# Designing a helical minibinder against the SR1 protein

How do you cover a greasy patch that is surrounded by charges? That is the problem posed by this site on the SR1 protein, where hydrophobic side chains on strands and loops lie among lysines, arginines and acidic residues. A binder has to bury the nonpolar surface while leaving the charged groups in touch with water or with suitable partners.

Here is the target: MLTIKCADCKTKIMKYKKIGRGKVLRCYRDRITRLYDYKVEGDELKCGNCGNVIGDIEKKQVDMNQHSFTYSGHKEKK

And here is our starting binder, 90 residues long: GKKKYNIIIYMNIRAKIINLVDDVLEREGGGSIEESIQAIERQIQAIKEEAAKAIKQIPDPKERKELEELIREDIEKAYRIIQEIKQQNQ

Co-folded model of the target and the binder:
Amino acid sequence: MLTIKCADCKTKIMKYKKIGRGKVLRCYRDRITRLYDYKVEGDELKCGNCGNVIGDIEKKQVDMNQHSFTYSGHKEKK
Amino acid sequence: GKKKYNIIIYMNIRAKIINLVDDVLEREGGGSIEESIQAIERQIQAIKEEAAKAIKQIPDPKERKELEELIREDIEKAYRIIQEIKQQNQ
């Protein structure tokens, strides 16, 4: 389980069940287990505190902006 | 084909649903699971009413139906998770 934070202001954005090793390129909707301080404008998911664009919301996933967030926690085994 | 829907309404309703389930999953071991489940079920009903109210204001009936289906799926998943937790505590 990962905690994803805004890179600009360190505000918590979401908890995410990352399965497998590697970068967090996409956050699949079914694996987002909590949303914290967020804002949706148009098709963009933004930090609720500072407005930094975290990613683009697609039908089944959020396509993550790779320099807009940090994360901590453990990636899940397959 | 992907269909358009009011993503702001959906994501805000979905956040309430998943956060509610996460509260059950992250509950500390000292509380009553049955009381927590009853409170969660009441909150799901409140979320359903909020969703119906927001969807009613959408003029396109195709978009309304799409949102209703997405929210129904999320609520069904939430109930399955709650039932699994309930069985594990029997």

Every structure and every effect on binding that we discuss is computed by a prediction model, not measured.

The binder makes most of its contacts through helix 1. Its Ile7, Ile8, Met11, Ala15 and Ile18 cover a stretch formed by the target's Ile57, Val40, Tyr38, Leu35 and Ile32. Farther along, its Asp22, Asp23 and Glu26 face the target's Lys15 and Arg34. Each variant is built from, and compared with, the best design so far.

## Aspartate 22 to proline, glutamate 26 to leucine

We begin with aspartate 22 to proline and glutamate 26 to leucine, and the modelled interface deteriorates sharply. Asp22 forms salt bridges with the target's Lys15 and Arg34, and Glu26 with Lys15, whereas the variant cannot be placed reliably at all. Both charges are gone, and proline tends to break helices, but we cannot divide the blame between the substitutions.

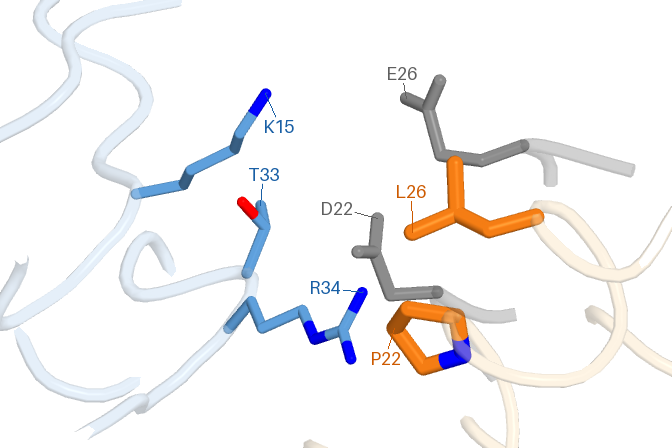
Aspartate 22 to proline and glutamate 26 to leucine near Lys15, Thr33 and Arg34, with old side chains gray, new ones orange and target residues blue. Here and below, any dashes link polar atoms that lie close in one sampled model; only those that persist from model to model count as bonds in the text.

## Methionine 11 to leucine

Changing methionine 11 to leucine is expected to hurt badly. Met11 lies against the target's Val40 and Ile57; with leucine, the prediction finds no convincing binding arrangement. Both residues are hydrophobic, so shape is the likely issue: a slender, flexible methionine can fit where a branched side chain may not.

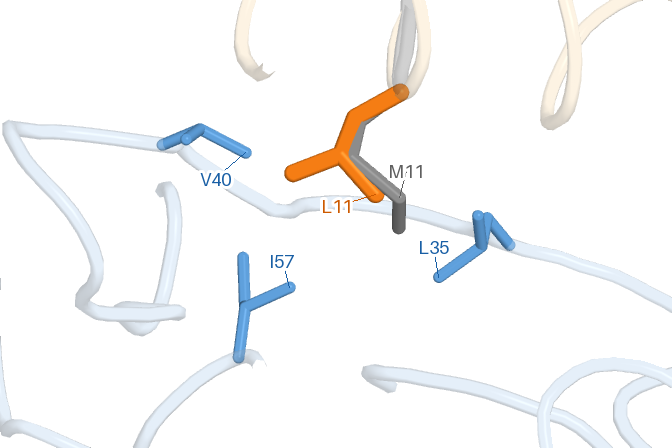
Methionine 11 to leucine, overlaid on the earlier pose, beside the target's Leu35, Val40 and Ile57.

## Asparagine 19 to aspartate

With asparagine 19 to aspartate, the modelled interface again deteriorates greatly. Asn19 rests on the target's Arg34 and hydrogen-bonds to the backbone of Leu35, while the variant's position is too uncertain to read contacts from. An acid near an arginine sounds attractive, but aspartate lacks the amide's hydrogen-bond donor, which the target backbone may require.

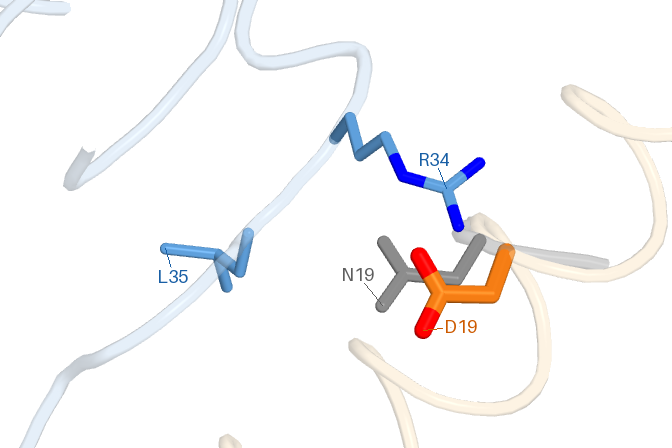
Asparagine 19 to aspartate, overlaid on the earlier pose, with the target's Arg34 and Leu35.

## Lysine 77 to arginine

On helix 3, lysine 77 to arginine leaves the modelled interface about as good as before. The lysine hydrogen-bonds to the backbone of the target's Asp30, and the arginine leans against that residue instead. Other contacts shift without a net benefit, so we keep the starting design.

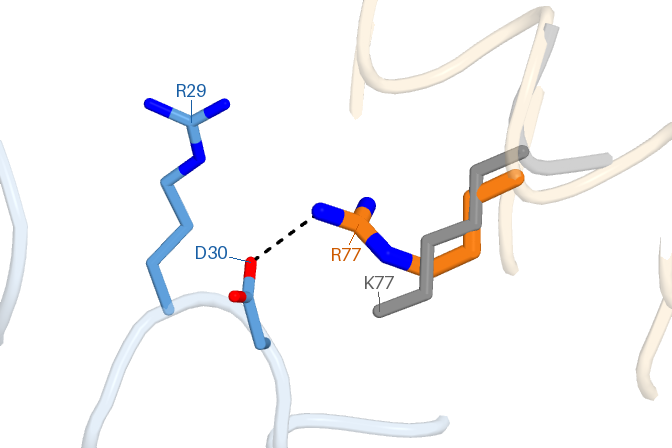
Lysine 77 to arginine next to the target's Arg29 and Asp30.

## Arginine 14 to phenylalanine

Back on helix 1, we change arginine 14 to phenylalanine, and the modelled interface improves. Arg14 hydrogen-bonds to the backbone of the target's Arg29, but also brings two positive charges together. Phenylalanine keeps contact with Arg29 and reaches Ile32 and Leu35 as well. Relieving repulsion and covering nonpolar surface plausibly outweigh the lost hydrogen bond. This becomes the best design so far.

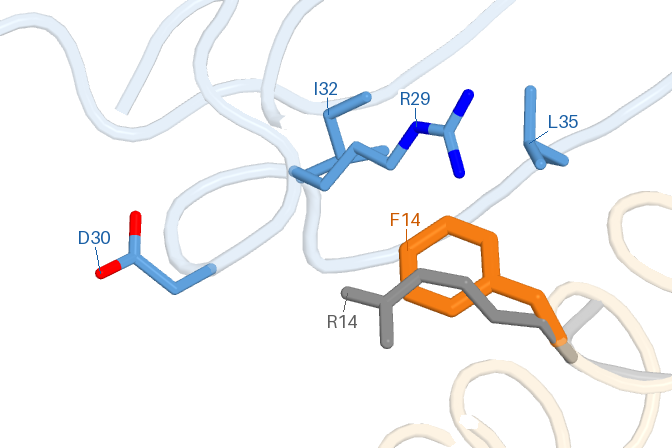
Arginine 14 to phenylalanine among the target's Arg29, Asp30, Ile32 and Leu35.

## Aspartate 22 to glutamate, glutamate 26 to asparagine

Together, aspartate 22 to glutamate and glutamate 26 to asparagine are expected to hurt. Glu22 preserves the salt bridges to the target's Lys15 and Arg34, but Asn26 lets go of Lys15, and the binder's Lys77 loses its hydrogen bond. The longer acid, the missing charge or both could be responsible.

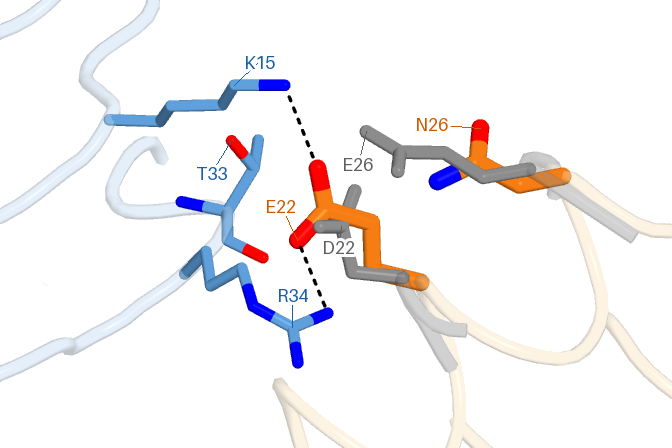
Aspartate 22 to glutamate and glutamate 26 to asparagine, with the target's Lys15, Thr33 and Arg34.

## Phenylalanine 14 to leucine

The modelled interface deteriorates when we change phenylalanine 14 to leucine. Leucine still touches the target's Arg29 but no longer Ile32 or Leu35. The binder's Ile18 also slips off Leu35, and its Lys77 loses the bond to Asp30. Being hydrophobic is apparently not enough here; the ring's reach seems to matter.

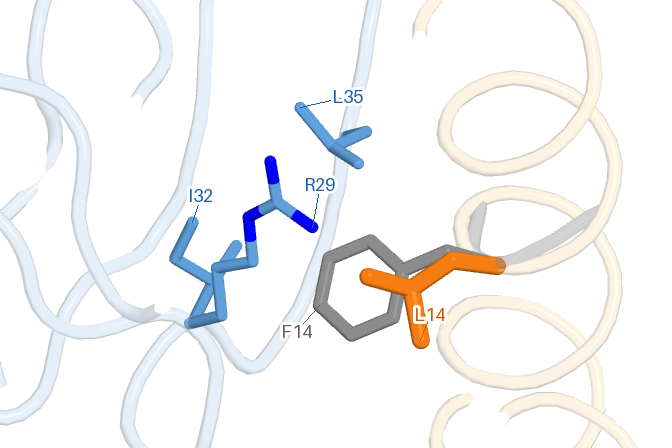
Phenylalanine 14 to leucine beside the target's Arg29, Ile32 and Leu35.

## Isoleucine 7 to lysine, isoleucine 8 to glutamate

Near the start of helix 1, isoleucine 7 to lysine and isoleucine 8 to glutamate are jointly expected to help. Lys7 retains the isoleucine's packing against the target's Asp43 and Ile57, and adds a salt bridge to Asp43 and a hydrogen bond to the Ile57 backbone. Glu8 lies on Val40, as Ile8 did. Elsewhere, the binder gains hydrogen bonds from Tyr10 to Arg29 and from Met11 to Tyr38 through the backbone, and its Leu70 meets Lys59.

Notice how a lysine can pack with its carbon chain while its tip makes polar contacts. That is a plausible source of the gain, although the substitutions arrive together. We carry both forward, along with Phe14.

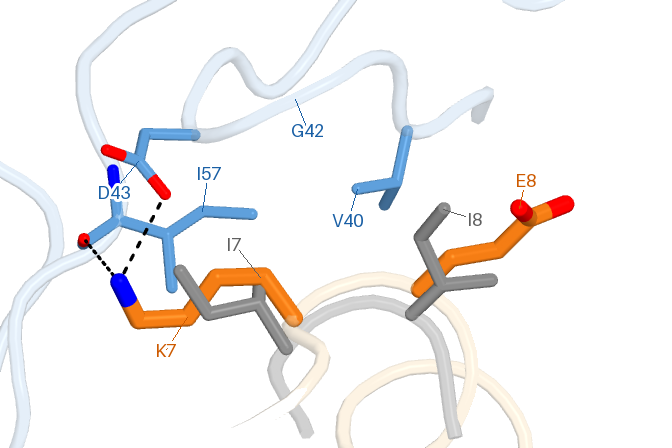
Isoleucine 7 to lysine and isoleucine 8 to glutamate, with the target's Val40, Gly42, Asp43 and Ile57.

## Alanine 15 to tyrosine

Alanine 15 to tyrosine makes the modelled interface deteriorate severely. Tyrosine touches the same target residues as alanine, Leu35 and Tyr38, while the binder's Asn19 loses a backbone hydrogen bond with Arg34. The ring is probably too bulky for a spot where the helix sits close to the target.

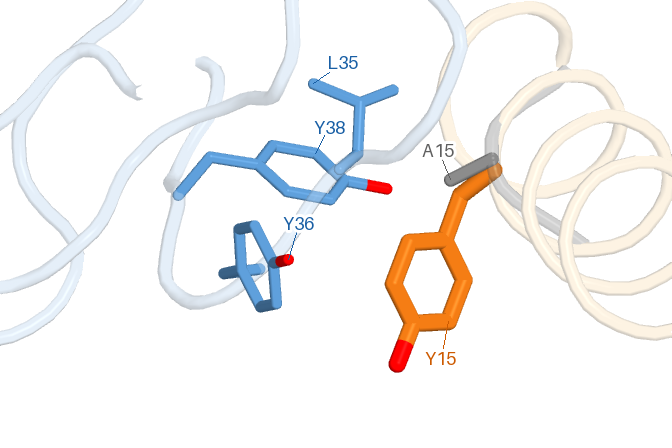
Alanine 15 to tyrosine against the target's Leu35, Tyr36 and Tyr38.

## Tyrosine 5 to serine

In the loop before helix 1, tyrosine 5 to serine is expected to hurt a great deal. Tyrosine only grazes the target's Glu58 and Lys59, and serine just brushes Gly42. Some distance away, the binder's Asn19 loses its hold on Arg34. Such faint contacts at position 5 do not explain so large an effect.

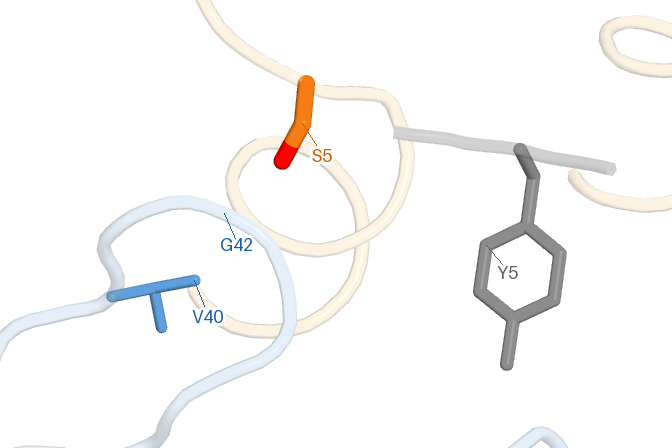
Tyrosine 5 to serine near the target's Val40 and Gly42, with the old binder overlaid on the new pose.

## Glutamine 45 to arginine, lysine 77 to arginine

Pairing glutamine 45 to arginine with lysine 77 to arginine is expected to make little difference. Position 45, on helix 2, has no lasting contact with the target either way. Arg77 trades the backbone hydrogen bond for packing on the target's Asp30, and comes near the like charge of Arg29.

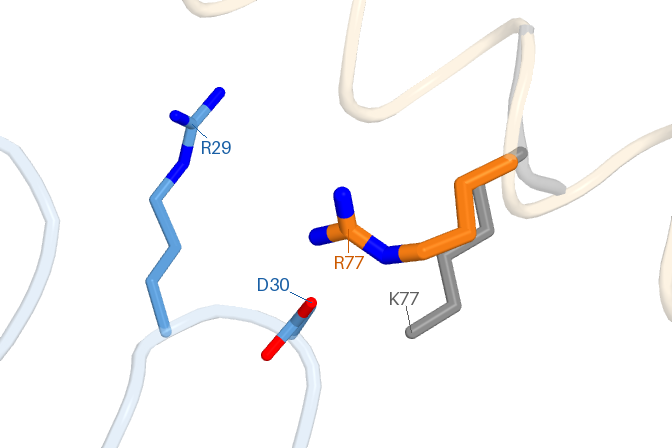
Lysine 77 to arginine, from the variant with Arg45, beside the target's Arg29 and Asp30.

## Glutamate 35 to alanine, lysine 77 to arginine

With glutamate 35 to alanine and lysine 77 to arginine, the modelled interface holds steady. Neither residue at the binder's position 35, also on helix 2, engages the target. Arg77 once more rests on Asp30 in place of the lysine's hydrogen bond, apparently an even exchange.

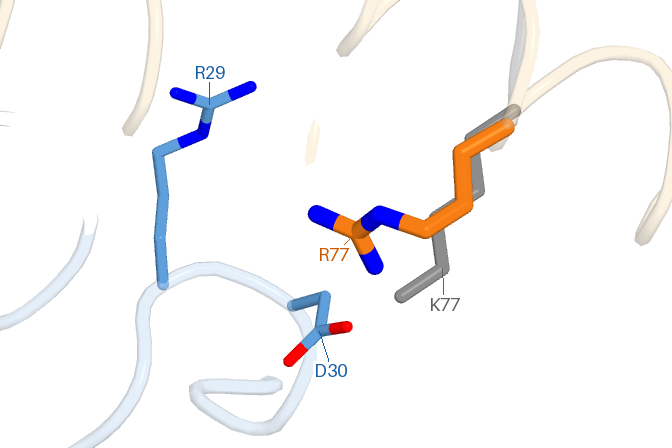
Lysine 77 to arginine, from the variant with Ala35, beside the target's Arg29 and Asp30.

## Tyrosine 5 to serine, leucine 67 to valine

Combining tyrosine 5 to serine with leucine 67 to valine is expected neither to help nor to hurt appreciably. Ser5 now hydrogen-bonds to the backbone of the target's Gly42, while position 67, on helix 3, stays out of the interface. The binder loses Met11's bond to Tyr38 and Glu66's salt bridge to Lys59. Why serine is tolerated here but not alone is unclear, so we cannot call tyrosine essential.

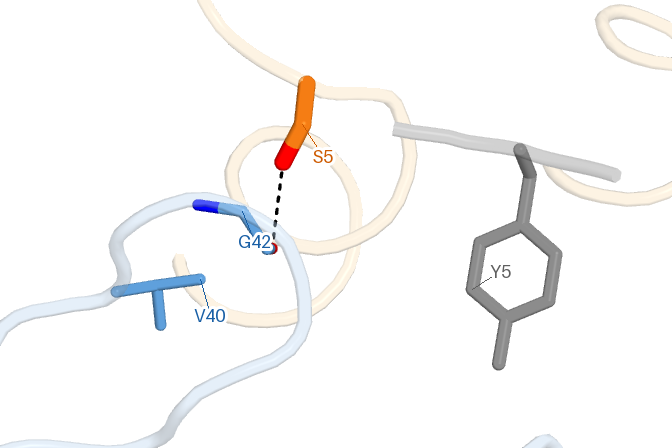
Tyrosine 5 to serine by the target's Val40 and Gly42, with the old binder overlaid on the new pose.

## Glutamate 8 to leucine

Glutamate 8 to leucine leaves the modelled interface essentially level. Both side chains lie on the target's Val40, so this contact seems not to need a charge. That also points to Lys7 as the likelier contributor to the earlier joint gain.

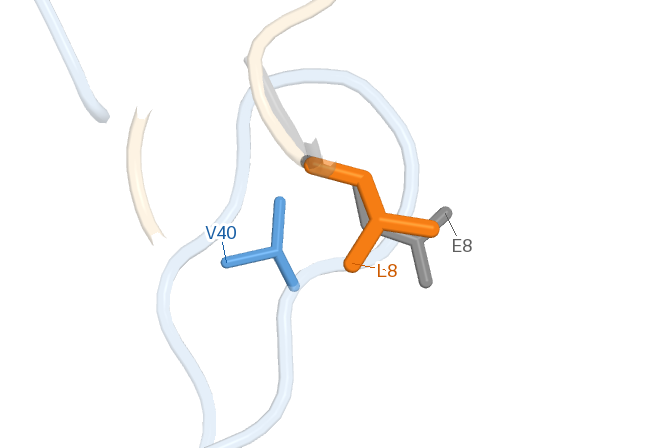
Glutamate 8 to leucine against the target's Val40.

## Isoleucine 18 to valine

We expect little change from isoleucine 18 to valine. Isoleucine spans the target's Ile32, Thr33, Arg34 and Leu35, whereas valine keeps only Thr33. The contacts do not explain why this costs so little, and they remind us that touching more residues need not mean a better prediction.

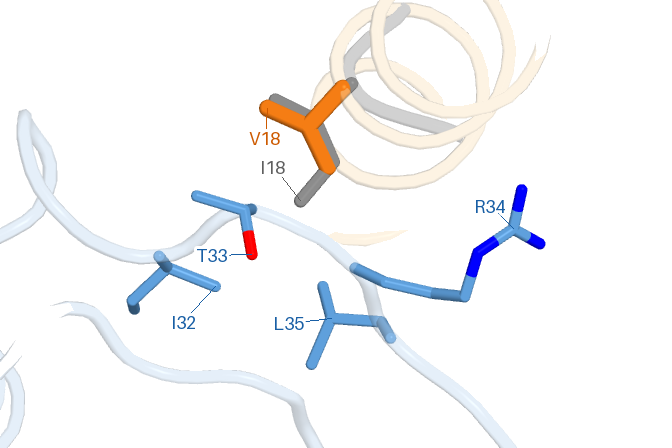
Isoleucine 18 to valine along the target's Ile32, Thr33, Arg34 and Leu35.

## Aspartate 23 to glutamate, glutamate 66 to alanine

The modelled interface is much the same after aspartate 23 to glutamate and glutamate 66 to alanine. Position 23 goes from a salt bridge with the target's Arg34 to a glancing contact, and position 66, on helix 3, gives up its salt bridge with Lys59. The binder's Asn19 also loses its backbone bond with Arg34, so that loss need not be damaging. The ion pairs may add little because water competes for them.

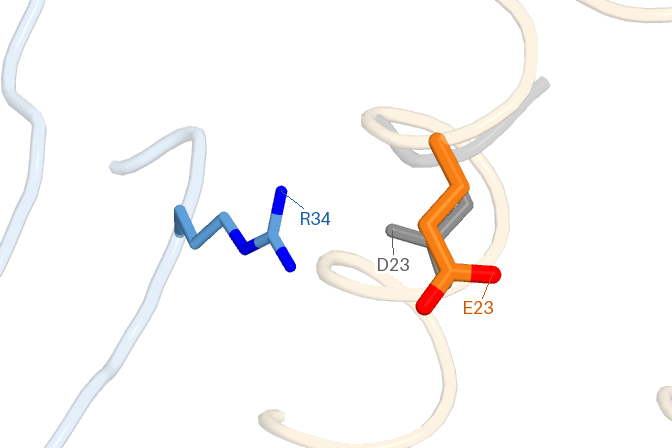
Aspartate 23 to glutamate beside the target's Arg34.

## Phenylalanine 14 to methionine

Changing phenylalanine 14 to methionine is expected to hurt. Like leucine, methionine keeps the target's Arg29 but misses Ile32 and Leu35. A flexible chain seems a poor replacement for a broad, flat ring.

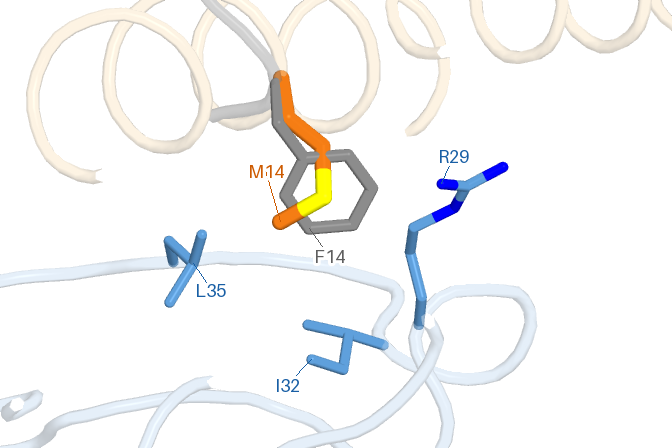
Phenylalanine 14 to methionine with the target's Arg29, Ile32 and Leu35.

## Lysine 77 to glutamate

Reversing a charge with lysine 77 to glutamate has no clear effect on the modelled interface. The hydrogen bond to the target's Asp30 disappears and nothing replaces it. Since arginine is tolerated too, this position probably contributes little.

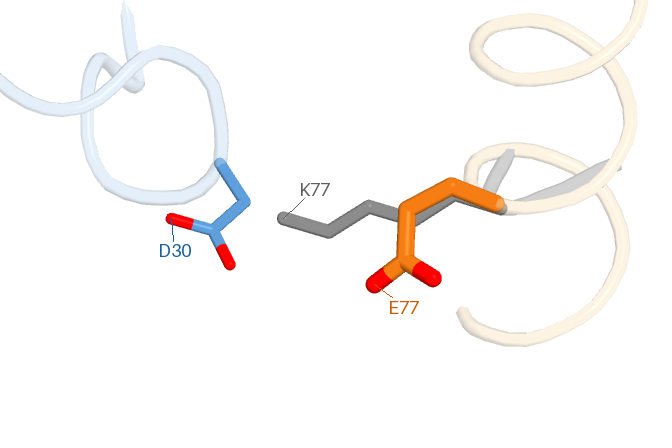
Lysine 77 to glutamate near the target's Asp30.

## Glutamate 26 to phenylalanine

Glutamate 26 to phenylalanine is expected to be roughly neutral. The salt bridge with the target's Lys15 gives way to a light touch from the ring. This charge therefore looks dispensable, which shifts suspicion toward position 22 in the paired variants that changed both.

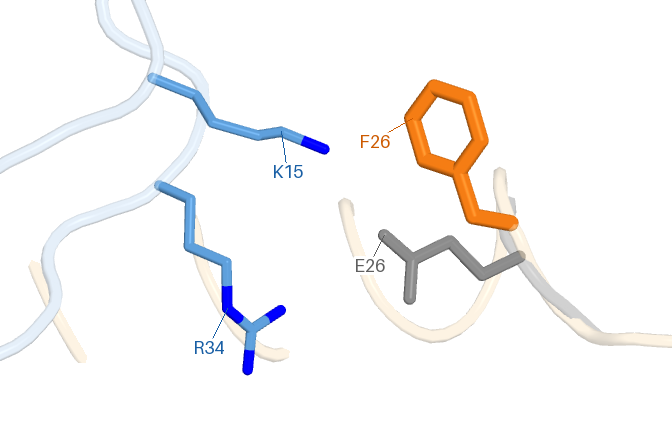
Glutamate 26 to phenylalanine with the target's Lys15 and Arg34.

## The resulting design

The best design overall carries arginine 14 to phenylalanine, isoleucine 7 to lysine and isoleucine 8 to glutamate: GKKKYNKEIYMNIFAKIINLVDDVLEREGGGSIEESIQAIERQIQAIKEEAAKAIKQIPDPKERKELEELIREDIEKAYRIIQEIKQQNQ

Its interface is confidently modelled and is predicted to be far better than the starting one.

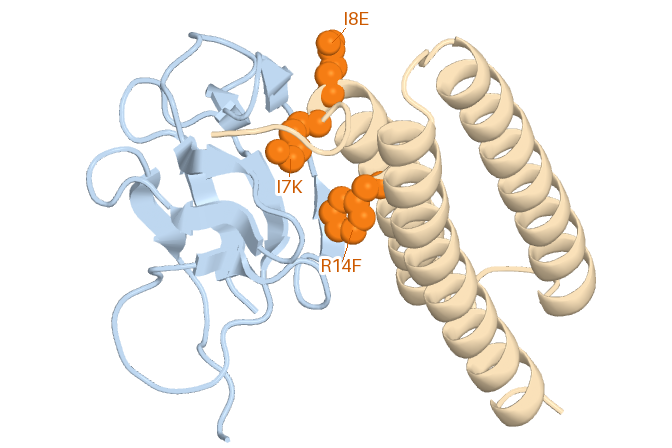
The whole final complex, with the target pale blue, the binder pale orange and side chains that differ from the start as orange spheres.

## What this target wants from a binder

The predictions favor a closely fitted helix 1. They prefer an aromatic ring at binder position 14, spanning the target's Arg29, Ile32 and Leu35; methionine at 11, over Val40 and Ile57; a small residue at 15, against Leu35 and Tyr38; and a neutral amide at 19, for the Leu35 backbone. At the flanks, they are consistent with lysine at 7, facing Asp43, and aspartate at 22, facing Lys15 and Arg34, though neither is tested alone.

Positions 8, 18, 23, 26, 66 and 77 tolerate the alternatives described without a predicted gain, while position 5 calls for caution. The predictions argue against arginine, leucine or methionine at 14, leucine at 11, bulk at 15, an acid at 19 and, with less certainty, proline or glutamate at 22.